Engineer: A site on a bacterial mRNA interferase mixes greasy side chains, charged groups and exposed backbone. How does a small helical binder cover the greasy parts without burying polar groups unpaired?

The target sequence is: MSRGIPARGDILELSLDPTRGHEIRGTRPVLVLSADAFNKASGLLLVAPITQGGAAARETGFSVTLMGSGTRTQGVVLCDQTRTIDARARTFKRVEKAPASLVEEALDAVRSILE

The starting minibinder, 80 residues long, is: MDARARYYVALLKLPSRNIERDLDAGADPAEIAEELDIFERLIDMLARYAEEVGDEEALRAVREFREKRRRLAERLERLQ

Structure prediction before any mutation:
């Protein structure tokens, strides 16, 4: 069961809080990048959005394609658009786990942005 | 500072940049407010650790991040 705190490498679908007046926005896939120990201790997750739209992803040079990785989720991980979210305040569905090599590539991209 | 403090500092750089970017782009104020709340929680985590271990460099970083958060929160308030 996917009731526990998400782990590094999990692909989630995040949904908007239906009481906020933006109920029709639906869900957005994200990749969890923060370390498991941090996630558990803080209840927070560092995530990168996954998009199939072309415009935003093509501009940054810090995106990682899911193409050819074997995941069911398709698109590009936007490593320059990471967000920290409160996992305990958000509704989410755990979809699958990304391959370790893809996760490492995304972590490398995030680290290079911070340098 | 030690590796754990450096990890927290690195994590704090992301919301700092994201809030500024979202303000510049005119993102939803409610989303920015949530980001500011999370930023504060991360700063407090670093502060608690830095005080526990007596890391003066990390405490200096805490003060800088708190000042940055204050300025970003003021920007949000002016847009509302």
């Amino acid at each position: 069961m996917s009731r526990g705190i998400p782990a590094r490498g999990d692909i989630l679908e995040l949904s908007l809080d239906p009481t906020r007046g933006h109920e029709i926005r639906g869900t957005r896939p994200v990749l969890v990048l923060s370390a498991d120990a941090f996630n558990k201790a803080s209840g927070l997750l560092l995530v990168a959005p996954i998009t199939q739209g072309g415009a935003a992803a093509r501009e940054t040079g810090f995106s990682v394609t899911l193409m050819g990785s074997g995941t069911r989720t398709q698109g590009v991980v936007l490593c320059d658009q990471t967000r920290t979210i409160d996992a305990r305040a958000r509704t989410f569905k755990r979809v699958e786990k990304a391959p370790a090599s893809l996760v490492e590539e995304a972590l490398d991209a995030v680290r290079s942005i911070l340098e | 500072m030690d590796a754990r403090a450096r990890y927290y500092v690195a994590l704090l750089k992301l919301p700092s940049r994201n809030i500024e970017r979202d303000l510049d782009a005119g993102a939803d104020p409610a989303e920015i407010a949530e980001e500011l709340d999370i930023f504060e929680r991360l700063i407090d985590m670093l502060a608690r650790y830095a005080e526990e271990v007596g890391d003066e460099e990390a405490l200096r970083a805490v003060r800088e991040f708190r000042e940055k958060r204050r300025r970003l929160a003021e920007r949000l308030e002016r847009l509302q």

Analyst: We can follow that through edits to the binder, comparing each design with the best so far, the reference. All structures and effects on binding here are a model's predictions, with no experiment behind them.

Engineer: Begin with D28Y and E34Q. Binder D28 sits in a loop with no stable target contact, while E34, on helix 2, forms a salt bridge with target R90.

Analyst: The design is inferior by the score, so the start remains the reference. Y28 finds no partner, and Q34 only grazes target R90. Losing the charge pair may be the cost, but the two edits are not separated.

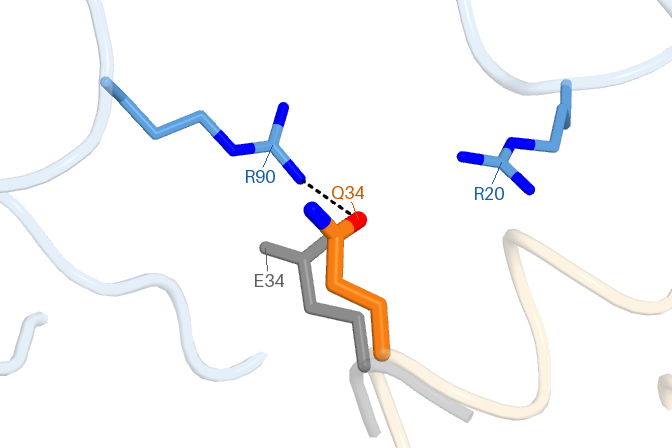
Binder edit E34Q, with the old side chain in gray, the new in orange, and target R20 and R90 in blue. Each close-up shows one of several predicted models, with close polar atoms joined by dashes; the text goes by what most predictions agree on, which may be fewer bonds.

Engineer: What about Y7W, on helix 1? The tyrosine rests against target F38.

Analyst: It is predicted to be harmless, with no gain, and is not kept. W7 makes no lasting contact. Elsewhere, binder E31 gains contact with target P18 and binder I38 with target L44, while binder R21 loses its hydrogen bond to the backbone of target D80. These changes may offset one another.

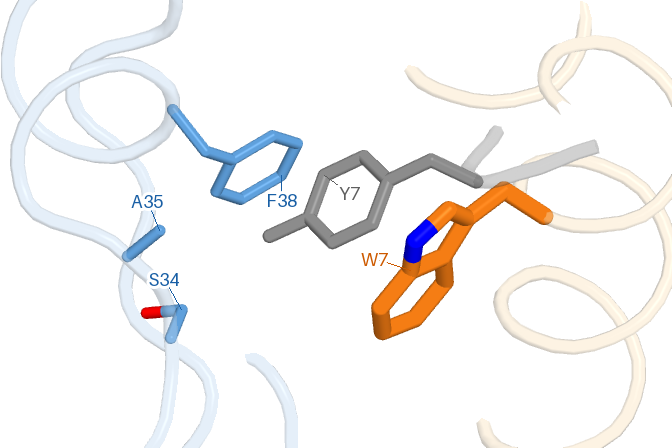
Binder edit Y7W with target S34, A35 and F38.

Engineer: And I38S? This helix 2 isoleucine lies against target T84 and I85.

Analyst: The predicted effect is strongly negative, and the binder can no longer be placed with confidence. Small, polar serine probably cannot replace the hydrocarbon covering that target strand.

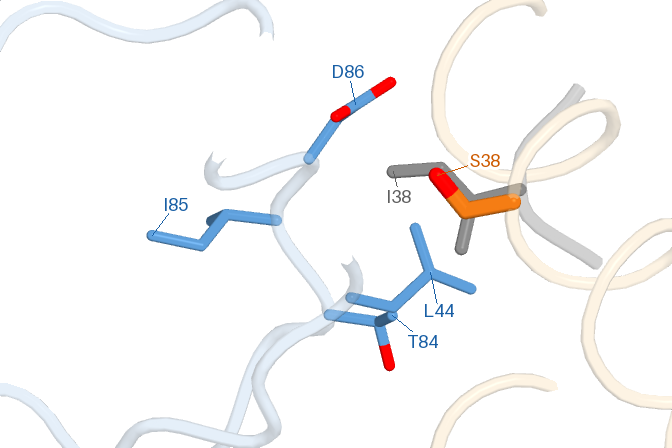
Binder edit I38S with target L44, T84, I85 and D86.

Engineer: L11M and R21L come together on helix 1. L11 touches target F38 and L46, and R21 hydrogen-bonds to the backbone of target D80.

Analyst: This design is far superior by the score and becomes the reference. M11 touches the same two residues, while L21 has no steady partner. Flexible methionine may fit the greasy patch better, or removing arginine may ease repulsion near target R83. Neither edit can be credited alone.

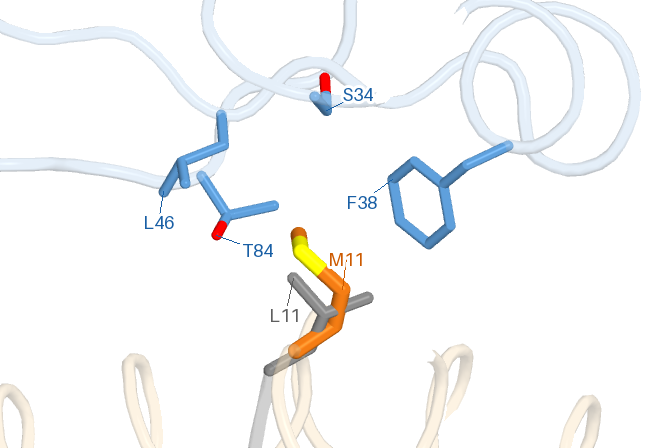
Binder edit L11M with target S34, F38, L46 and T84.

Engineer: How does N18A fare? The asparagine, on helix 1, hydrogen-bonds to the backbone of target T82 and leans on target R83.

Analyst: It is predicted to be helpful and joins the reference. A18 only brushes those residues, but binder R17 gains a hydrogen bond to the backbone of target D80. Alanine favors helices, and its small size may let that neighbor settle.

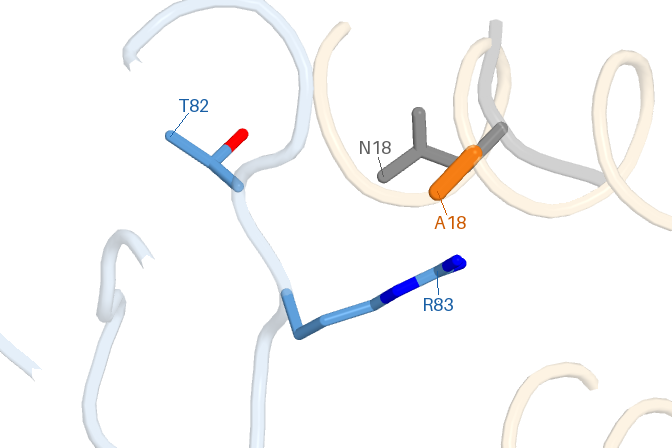
Binder edit N18A with target T82 and R83.

Engineer: Take M11W, where the methionine meets target F38 and L46.

Analyst: The score rates it far inferior. W11 retains only target L46, and the binder shifts. Binder Y7 and Y8 both leave target F38, and Y7 loses its backbone hydrogen bond with target A35. The rigid double ring is probably too bulky here.

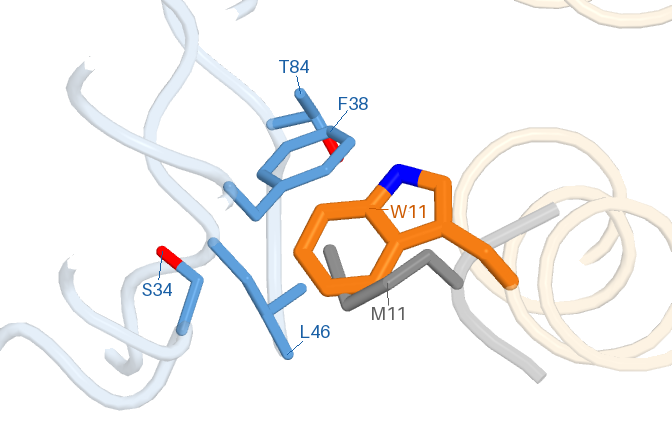
Binder edit M11W with target S34, F38, L46 and T84.

Engineer: What of A18H? The alanine lightly touches target T82 and R83.

Analyst: It is predicted to be very harmful. H18 presses against target R83 and hydrogen-bonds to it, but binder R17 loses its bond to target D80. The larger side chain may gain its contact at the expense of a more useful one.

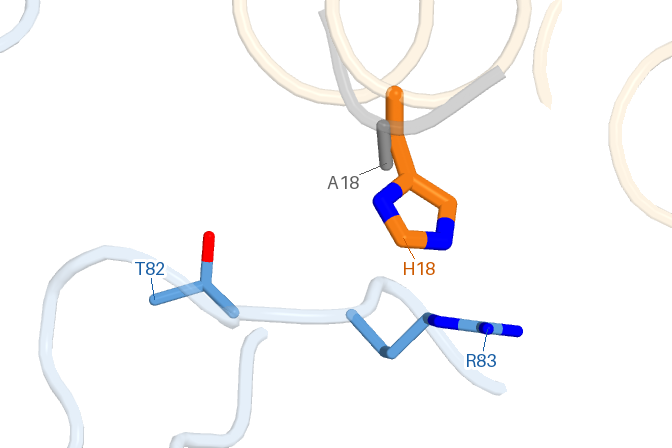
Binder edit A18H with target T82 and R83.

Engineer: Consider E34K with L42S, both on helix 2. E34 pairs with target R90, and L42 sits against target F38 and L44.

Analyst: The predicted effect is strongly negative, leaving no reliable bound arrangement. Lysine may repel the arginine, and serine may leave the greasy patch uncovered. Either or both could be responsible.

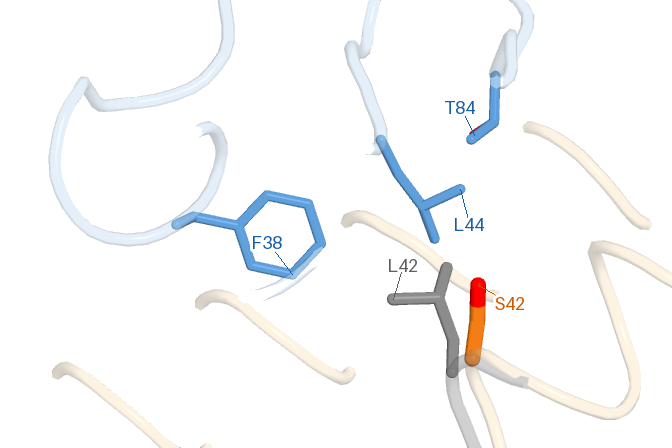
Binder edit L42S with target F38, L44 and T84.

Engineer: And I38V? In the current reference, the isoleucine contacts target L44, T84 and I85.

Analyst: That design is inferior by the score. Valine holds target L44 and T84 but loses I85. Being one carbon smaller, it seems to preserve only part of the packing, which fits a milder penalty than serine's.

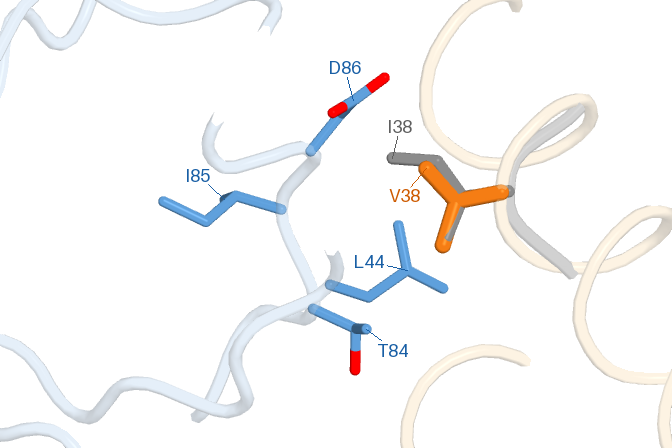
Binder edit I38V with target L44, T84, I85 and D86.

Engineer: What happens with Y7V? The tyrosine now hydrogen-bonds to the backbone of target A35 as well as touching target F38.

Analyst: The edit is predicted to be very harmful. V7 has no stable contact, and binder Y8, K13 and L14 lose target F38, L114 and V110, respectively. Tryptophan is tolerated in the starting design without a steady contact either, so side-chain bulk or the changed reference may explain the difference.

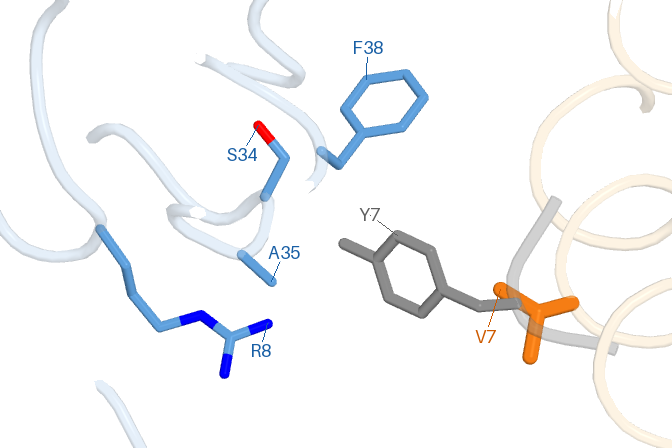
Binder edit Y7V with target R8, S34, A35 and F38.

Engineer: How about L14I? This helix 1 leucine nestles among target L46, V110 and L114.

Analyst: Its predicted effect is negative. I14 keeps target L46 and L114 but trades V110 for T82. Branching nearer the backbone probably suits this hollow, and the helix, less well.

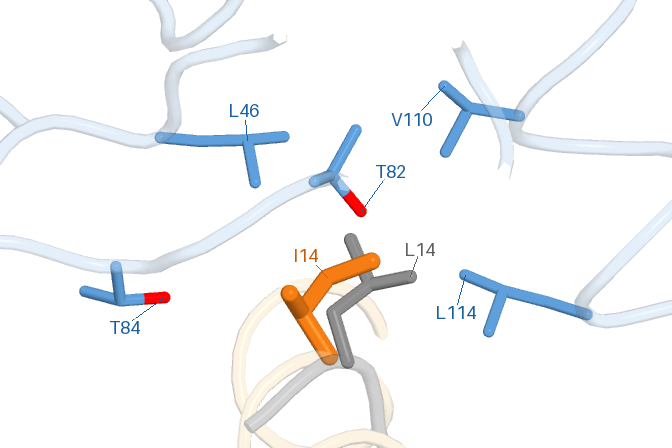
Binder edit L14I with target L46, T82, T84, V110 and L114.

Engineer: M11N comes with K13M, also on helix 1. M11 contacts target F38 and L46, and K13 lies along target L114.

Analyst: Together they are far inferior by the score, and the binder's placement becomes uncertain. A polar amide on the greasy patch is a plausible cause, although K13M may contribute.

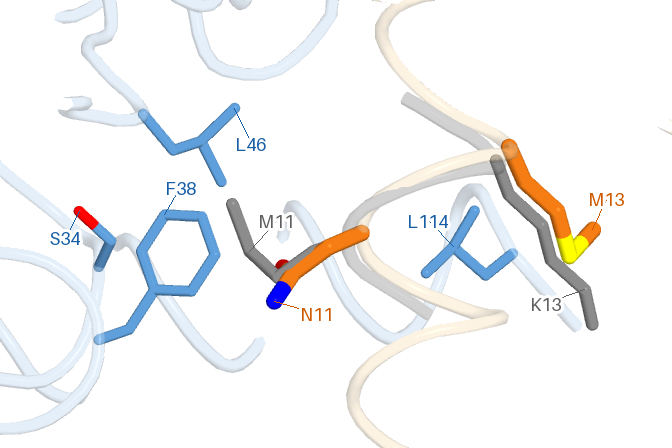
Binder edits M11N and K13M with target S34, F38, L46 and L114.

Engineer: And Y7M with L14S? Y7 engages target A35 and F38, while L14 meets target L46, V110 and L114.

Analyst: The pair is predicted to be very harmful, with no dependable model of the complex. Losing both the aromatic ring and the leucine likely undermines helix 1's packing, but their shares are unknown.

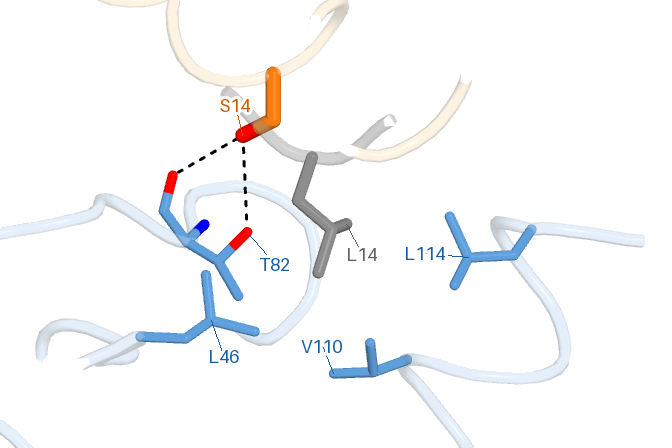
Binder edit L14S with target L46, T82, V110 and L114.

Engineer: What does A18P do, given the alanine's faint contact with target T82 and R83?

Analyst: It has a large negative predicted effect. P18 just grazes target T82, and binder R17 loses both its bond to target D80 and its contact with target I113. Proline lacks a backbone amide hydrogen and probably distorts the helix.

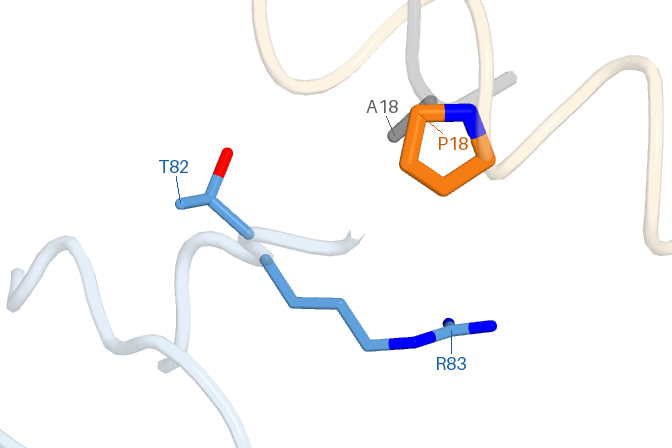
Binder edit A18P with target T82 and R83.

Engineer: And P15A? That helix 1 proline scarcely reaches target T84.

Analyst: The predicted effect is positive, making this the reference. A15 touches target T84 just as lightly, so contacts do not explain the gain. Restoring a backbone hydrogen bond may steady the helix.

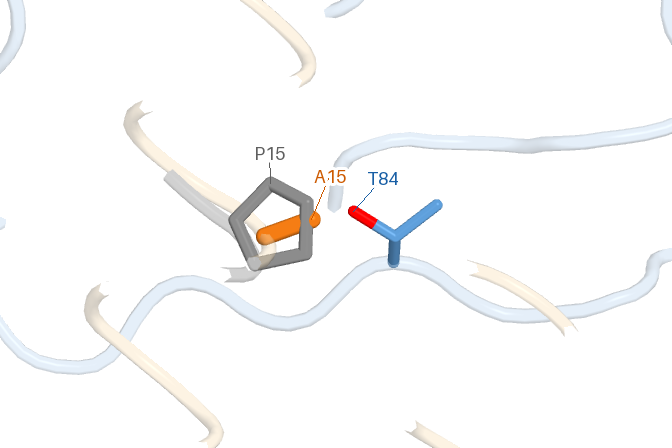
Binder edit P15A with target T84.

Engineer: What about Y8Q with R41A? Y8, on helix 1, touches target F38, and R41, on helix 2, forms a salt bridge with target D86.

Analyst: The design is about level by the score, so the reference stands. Neither new residue holds a target contact, but binder M45 gains one with target F38. That may compensate, or the lost contacts may matter little.

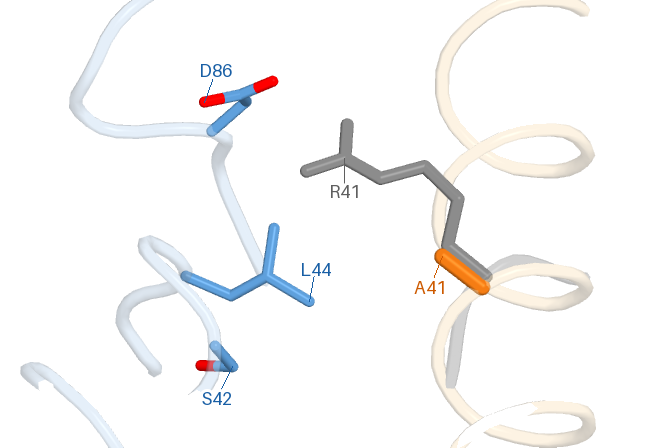
Binder edit R41A with target S42, L44 and D86.

Engineer: Which design is best overall?

Analyst: The one carrying L11M, P15A, N18A and R21L. It is far superior to the start by the score, and its interface is predicted with confidence.

Its sequence is: MDARARYYVAMLKLASRAIELDLDAGADPAEIAEELDIFERLIDMLARYAEEVGDEEALRAVREFREKRRRLAERLERLQ

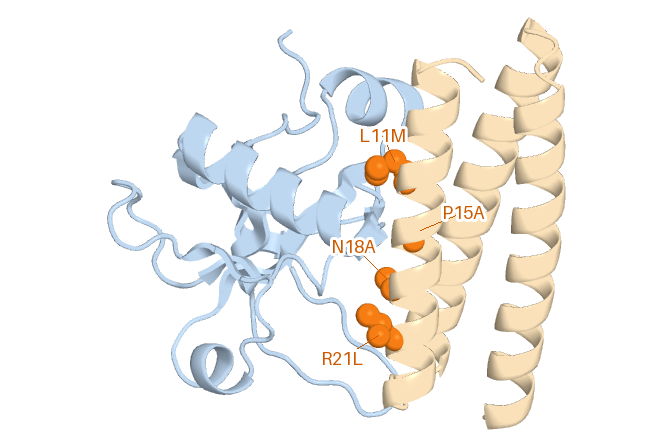
The whole final complex, with the target pale blue, the binder pale orange, and side chains that differ from the start as orange spheres.

Engineer: So what does this target want from a binder?

Analyst: The predictions favor closely fitted hydrophobic side chains. On helix 1, that means methionine at 11 against target F38 and L46, leucine at 14 against target L46, V110 and L114, and a large aromatic at 7, where tyrosine also bonds to the target's backbone. On helix 2, it means isoleucine at 38 across target L44, T84 and I85, and probably leucine at 42. Alanine is favored at binder positions 15 and 18, the latter apparently letting binder R17 reach the backbone of target D80.

Around that core, modelled salt bridges join binder D22 to target R83, binder E31 and E34 to target R90, and binder R41 to target D86, though the last appears dispensable. On the binder, the predictions argue against small polar residues in the core, tryptophan at 11, histidine at 18, valine at 7 or 38, isoleucine at 14, and proline in the middle of helix 1.